The target was geranylgeranylglyceryl phosphate synthase from Zunongwangia profunda.

Target sequence: MPKILDAIIKASKINKKLLAVLIDPEKFATENYSYFIEKLPEAVTHIFVGGSTATTAQSEVCVDFIKTKTNLPVILFPGDKEQITEKADGILLLSLISGRNPEYLIEQHIKAVPKLLNAGLEIIPTGYLLLDGGNQSAVARVSKTKPIQQDEIELIRNTALAGAMLGKQLVYLEAGSGALIPVSEKVIAEVKRDLNIPLIVGGGIRNATQLKKAYKAGADLVVIGTAFENGEFK

Starting minibinder: SEVEREMAKLTPAQRKLVRLLELLARAKAEKSKLSDEEFIREMMARADRIFKLYGRDVGGISKEEHEAMMRAFRAILERIVRERNQ

Predicted structure:
Amino acid sequence: MPKILDAIIKASKINKKLLAVLIDPEKFATENYSYFIEKLPEAVTHIFVGGSTATTAQSEVCVDFIKTKTNLPVILFPGDKEQITEKADGILLLSLISGRNPEYLIEQHIKAVPKLLNAGLEIIPTGYLLLDGGNQSAVARVSKTKPIQQDEIELIRNTALAGAMLGKQLVYLEAGSGALIPVSEKVIAEVKRDLNIPLIVGGGIRNATQLKKAYKAGADLVVIGTAFENGEFK
Amino acid sequence: SEVEREMAKLTPAQRKLVRLLELLARAKAEKSKLSDEEFIREMMARADRIFKLYGRDVGGISKEEHEAMMRAFRAILERIVRERNQ
């Protein structure tokens, strides 16, 4: 079994909760994120690297630096398939199944094949659902798709389950970077109920209370940004 | 200083990339057992590859732009090795 995915699946089966910090290489150079990496909370189990505007060069140097500071798995979370670097441990191969833009369903993946075949990365097929987070997300803008409204529970649930039936190994519910409203507990619970693969939740989770609510509702892995309020993790 | 003079010749995007390489070089210098000359040579080779990737990312850069980034980074590396020898 793939090393990263196998560990996530095993953690899910024993209800061991996982935590990822998302690092944007574009912001890494200018916001002094190197200091943040040195002081990661002990609860952090994974590093995700990705951003809407990060270049391949920025991503590679950022990942290389992160690996000098931690032994945690470093997983690419690319906004664009051109942001692939072999310095990472794995990649979430995201298909934006909440939308109907073929560029983000399959075309970016086709373009990425030559890089991926030679990169030695663990490739993790991921069904990626953009949900409305109360603001205009970078994902919606870049992908030219509309987020699913969080009260459309059946659509969200069936989209995630269809992704799993089509062979996705993870489902990622995304409220958007900077979301005002994170993915609701009701959405998480309804999706998790019949989902037989691990569930990732991200966007707008800013504090320990929101984090605990996401886990209690059924999230297996929660993604937080560098602006996460560490007050209860001191 | 020579670092500030060379960095001033770069675009904001190029400065961001060179600063990111500086962070990497400082982290590697802490753990490197290479001589100063070998360390600079290794890091300059990495920078050359990274700046070529950057050129592809942005649709091309001139030879002069590439060389300016290389000069800025070399100045940074020379400062790093001087500092670690103090």

All structures and binding outcomes here were computed, and none was measured.

The first candidate combined L21->F, L23->A and V81->A, and was predicted to engage the target about as strongly as the baseline, the starting design. On binder helix 2, F21 rested against target V61 as the leucine had, while A23 kept target F65 but lost S34. Position 81, on helix 4, had no steady contact either way. The edits were not kept.

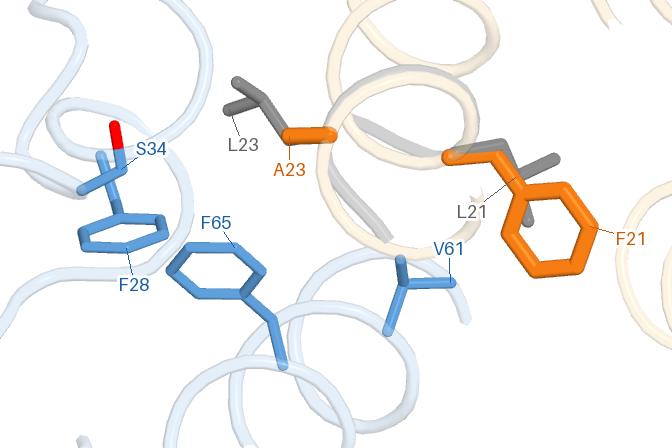
L23->A and L21->F are shown with target F28, S34, V61 and F65, with old side chains in gray, new ones in orange and target residues in blue. These views use one predicted model apiece and draw its polar contacts as dashes; the text counts only contacts that most of the models share.

The set L20->F, K28->L and D57->E was likely a setback, going by the prediction. On helix 2, F20 reached target P25 and E26 at the expense of V61 and C62, and L28 traded a salt bridge with target D64 for contact with T68. On helix 3, E57 kept the aspartate's hydrogen bonds but came near the like charge of target E82. No single edit could be blamed.

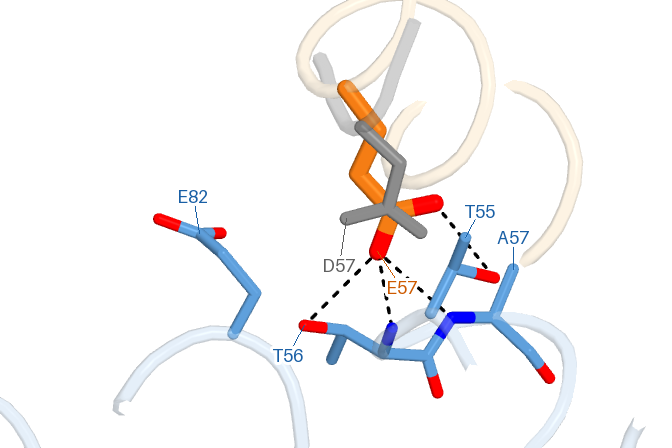
D57->E is shown with target T55, T56, A57 and E82.

D57->T left the binder's modelled hold on the target about as it was. The aspartate had hydrogen-bonded to target T55 and T56 and to the backbone of T56 and A57, whereas threonine only leaned on T55. Those bonds were apparently dispensable with this small polar replacement, but the baseline stayed.

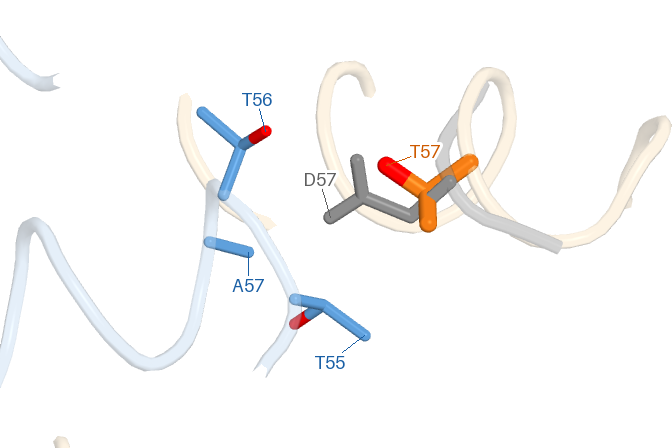
D57->T is shown with target T55, T56 and A57.

The computed binding call for D57->L was a large loss. Leucine touched target T56 and E82 and made none of the aspartate's hydrogen bonds. Since threonine had shed those bonds without apparent cost, the likelier problem was a larger, purely nonpolar side chain pressed against hydroxyl and carboxylate groups.

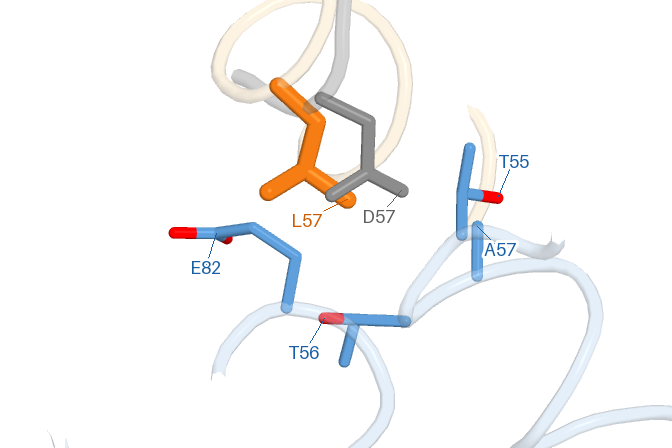
D57->L is shown with target T55, T56, A57 and E82.

L17->N, A27->S and D57->L together, versus the baseline, were predicted to be far weaker. On helix 2, L17 had touched target A57, and A27 had touched target F65. This candidate could not be placed reliably on the target, so its new contacts were unknown. D57->L had done badly alone and might have accounted for the result.

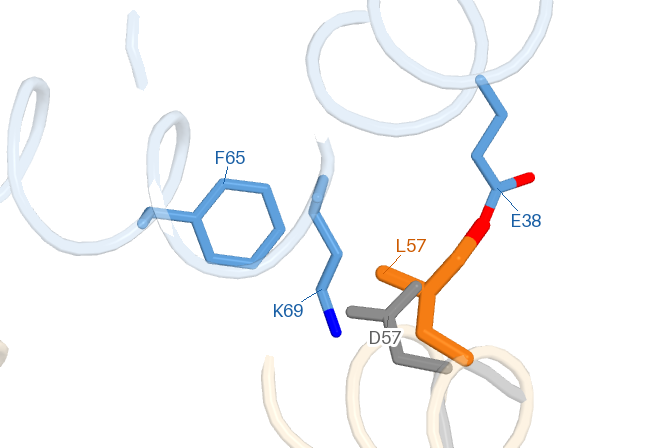
D57->L is shown with the old binder laid onto the new pose, along with target E38, F65 and K69.

With D57->S in place, the target was probably engaged worse than by the baseline, though the prediction left some doubt. Like threonine, serine lost the hydrogen bonds and kept only a contact with target T55. Threonine's extra methyl group may have filled the site better, but the contacts did not clearly explain the difference.

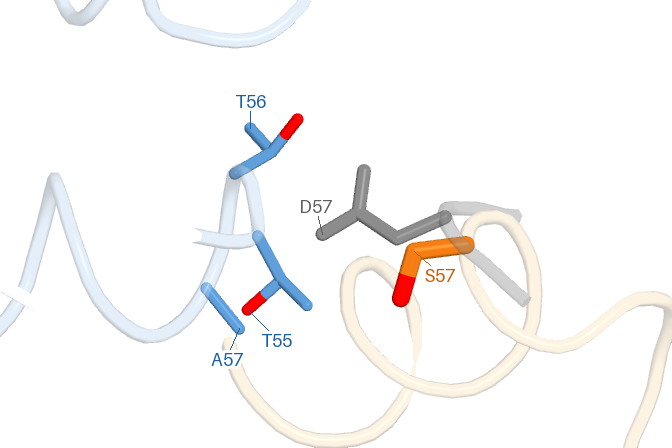
D57->S is shown with target T55, T56 and A57.

The L23->V candidate was computed to engage the target about as strongly as the baseline did, and was not kept. Valine held on to target F65 and let go of S34, just as alanine had. That suggested leucine's full reach was unnecessary here.

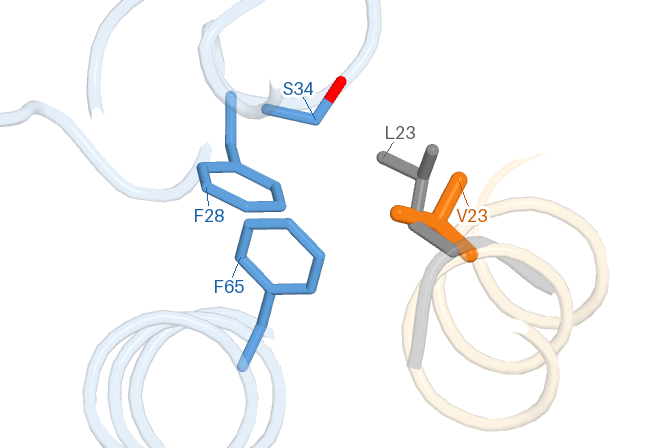
L23->V is shown with target F28, S34 and F65.

D57->E on its own was predicted to be an improvement, and it became the baseline. Glutamate kept the hydrogen bonds to target T56 and the backbone of T56 and A57, although it lost the one to T55 and approached E82. Its extra methylene may have let the carboxylate reach the backbone with less strain. The earlier setback that included this edit therefore seemed to come from L20->F, K28->L or the combination.

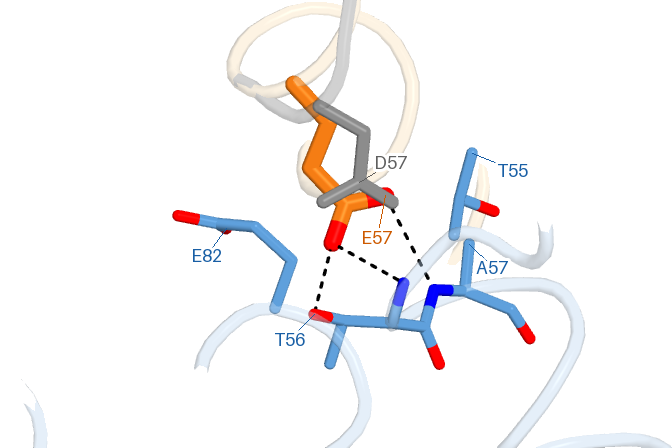
D57->E is shown with target T55, T56, A57 and E82.

L21->N left the predicted hold on the target much as it was, and the baseline stayed. Asparagine lay against target V61, as leucine and phenylalanine had, so this position appeared to accept quite different chemistry. The salt bridge from binder K28 to target D64 also disappeared without evident cost.

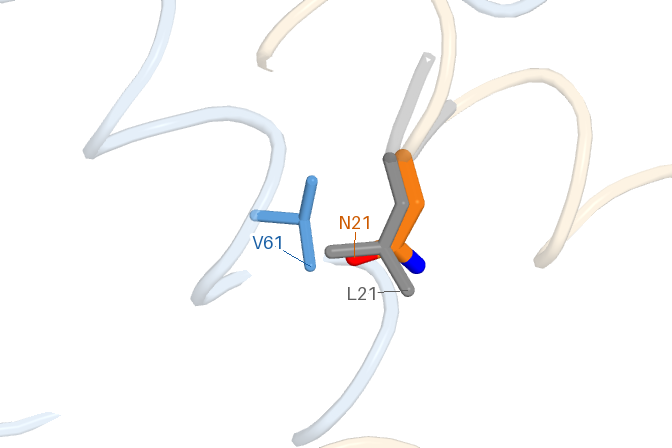
L21->N is shown with target V61.

The modelled binding call for L53->I was no change. On helix 3, either isomer sat against target T56 and A57, which suggested that the position of the branch mattered little to this contact. Leucine was retained.

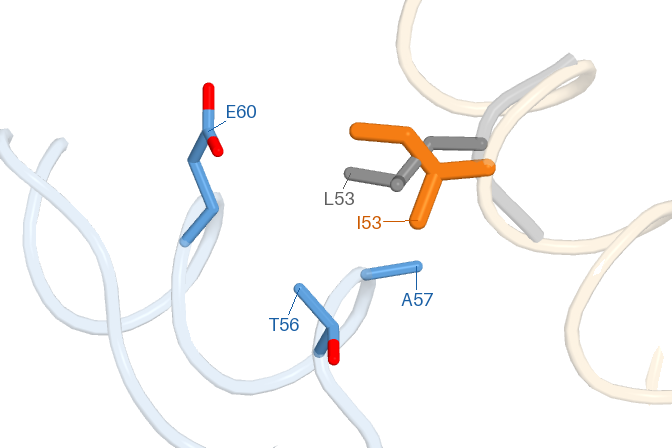
L53->I is shown with target T56, A57 and E60.

R49->Y versus the baseline came out equivalent in the prediction and was not kept. This helix 3 arginine had formed a salt bridge with target E60 while lying near the positive K87, and tyrosine only grazed E60. Losing an attraction and a repulsion together may have balanced out, and binder R46 also took over the bridge to E60.

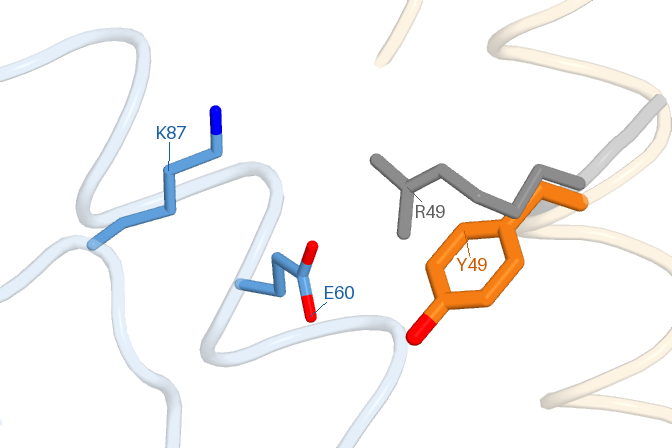
R49->Y is shown with target E60 and K87.

With Y54->V in place, the target was expected to be engaged far worse than by the baseline. Both side chains, on helix 3, merely brushed target A57, so direct contact did not explain it. However, binder K16 lost its salt bridge to target E26, and binder L17 lost target A57 and Q58. The aromatic ring may have been bracing the neighbouring helix in its binding position.

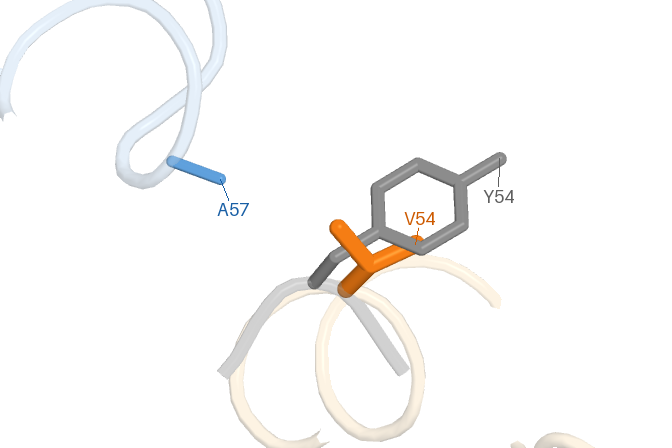
Y54->V is shown with target A57.

The L17->T candidate was predicted to engage the target less strongly than the baseline did. Leucine had covered target A57 and Q58, while the shorter threonine found no steady partner. Along helix 2, binder K16, L21 and L23 also lost target E26, V61 and F65, respectively. L17 thus seemed to help seat the whole helix.

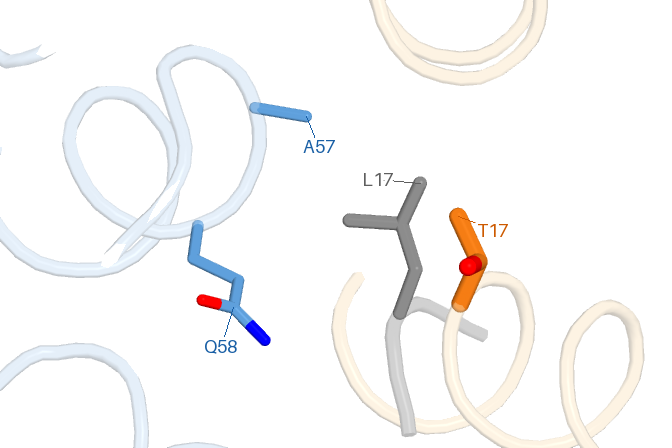
L17->T is shown with target A57 and Q58.

R46->Y was computed to be an improvement and joined D57->E in the baseline. The helix 3 arginine had made a salt bridge with target D64, but close to the like charge of target K87. Tyrosine hydrogen-bonded to D64 instead. Keeping a polar link while removing the repulsion plausibly explained the gain, even though binder K28 lost its own bridge to D64.

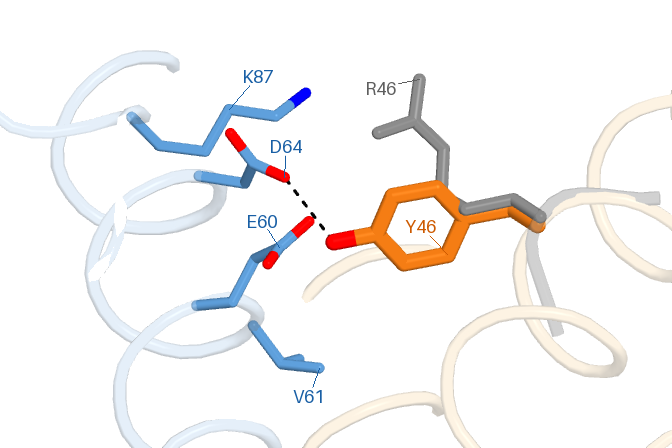
R46->Y is shown with target E60, V61, D64 and K87.

L20->M left the expected hold on the target about where the baseline had it. Methionine kept target F28, Q58 and V61 but lost A29, and binder K16 lost its salt bridge with target E26. A flexible nonpolar side chain of similar size appeared to be an adequate substitute, but it was not carried forward.

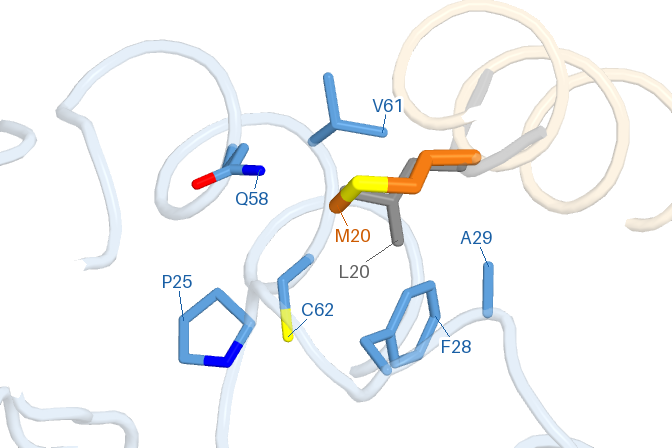
L20->M is shown with target P25, F28, A29, Q58, V61 and C62.

The predicted binding call for L20->Q, Y54->W and R56->K together was a slight gain, and all three entered the baseline. Q20 gave up target Q58 and V61, stayed against F28 and A29, and hydrogen-bonded to the loop backbone at P25 and E26. W54 lay against target T55 and A57, where tyrosine had only skimmed A57. Binder position 56, on helix 3, had no lasting contact before or after. Either Q20 or W54 could have helped, but neither was tested alone.

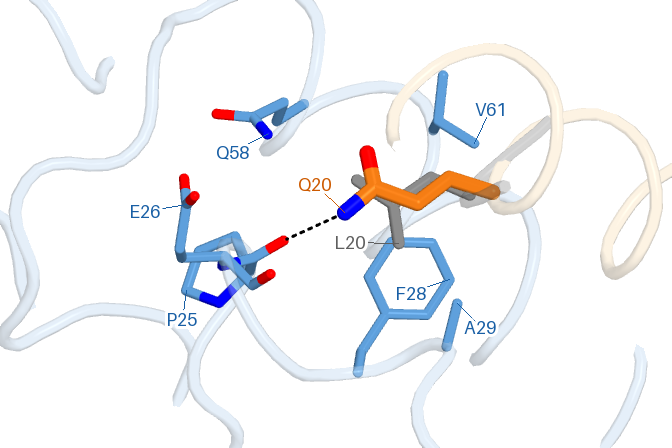
L20->Q is shown with target P25, E26, F28, A29, Q58 and V61.

L17->S, A27->T and E30->Q, all on helix 2, were together modelled as weaker than the baseline. S17 lost the leucine's light touch on target Q58, and Q30 lost the glutamate's salt bridge with target K69. T27 kept target F65 and T68 and added K69. Shortening residue 17 or removing the charge pair could have been responsible, and the set was dropped.

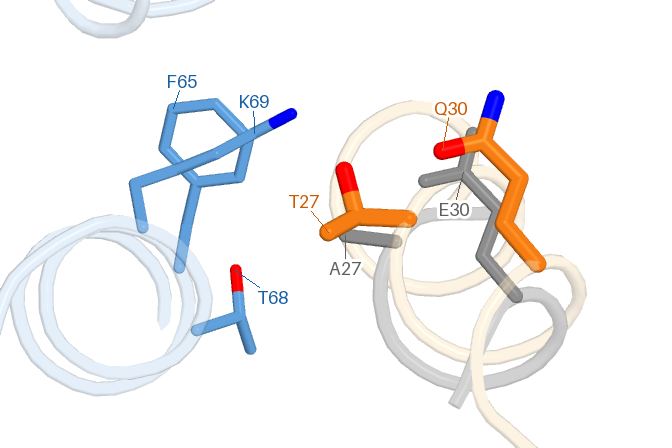
A27->T and E30->Q are shown with target F65, T68 and K69.

With L23->I, Y46->V and E57->W in place, the target was predicted to be engaged far worse than by the baseline. L23 had touched target F28, A29, S34 and F65, while Y46 and E57 had supplied hydrogen bonds. No trustworthy arrangement emerged from which to read new contacts. Replacing two residues that had each brought a gain was a plausible cause, though the effects could not be separated.

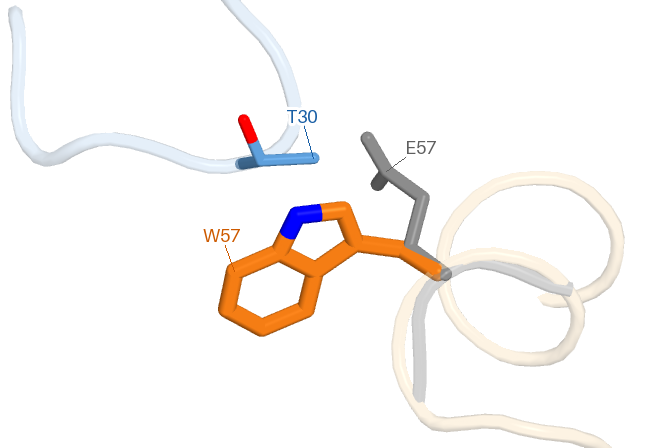
E57->W is shown with the old binder laid onto the new pose, along with target T30.

The best design overall carried L20->Q, R46->Y, Y54->W, R56->K and D57->E. It was predicted to bind far better than the starting design, with a confidently modelled interface.

Final sequence: SEVEREMAKLTPAQRKLVRQLELLARAKAEKSKLSDEEFIREMMAYADRIFKLWGKEVGGISKEEHEAMMRAFRAILERIVRERNQ

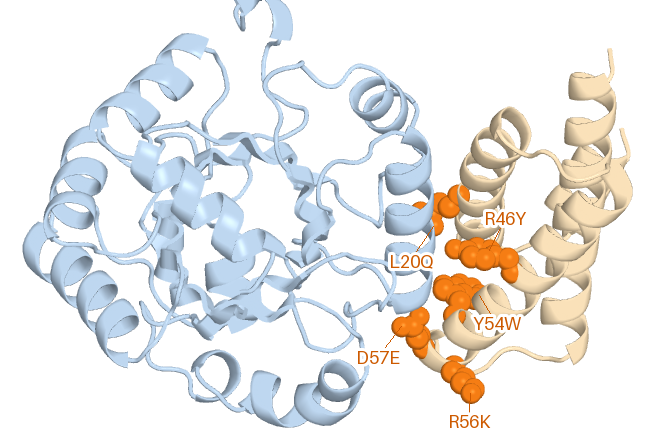
The whole final complex is shown with the target in pale blue, the binder in pale orange and the side chains that differ from the start as orange spheres.

The predictions favored a binder that laid helices 2 and 3 across the target, with a nonpolar centre and polar contacts around it. Binder L21, L23, L24, A27 and I50 covered the patch around target V61 and F65, and L53 met target T56 and A57. Positions 21, 23 and 53 tolerated substitution, while L24 and I50 were never varied. Binder K16, E30 and R49 paired with target E26, K69 and E60, although R49 was replaceable.

The clearest preferences were glutamate at binder position 57, bonding to the backbone of target T56 and A57, and tyrosine over arginine at position 46, meeting target D64 without a positive charge beside K87. The predictions also favored a large aromatic at 54 and leucine at 17. Position 20 accepted leucine or methionine, or glutamine in the company of W54 and K56. The edits to avoid were a bulky nonpolar residue at 57 (and probably serine there), a small side chain such as valine at 54, and a short polar one at 17.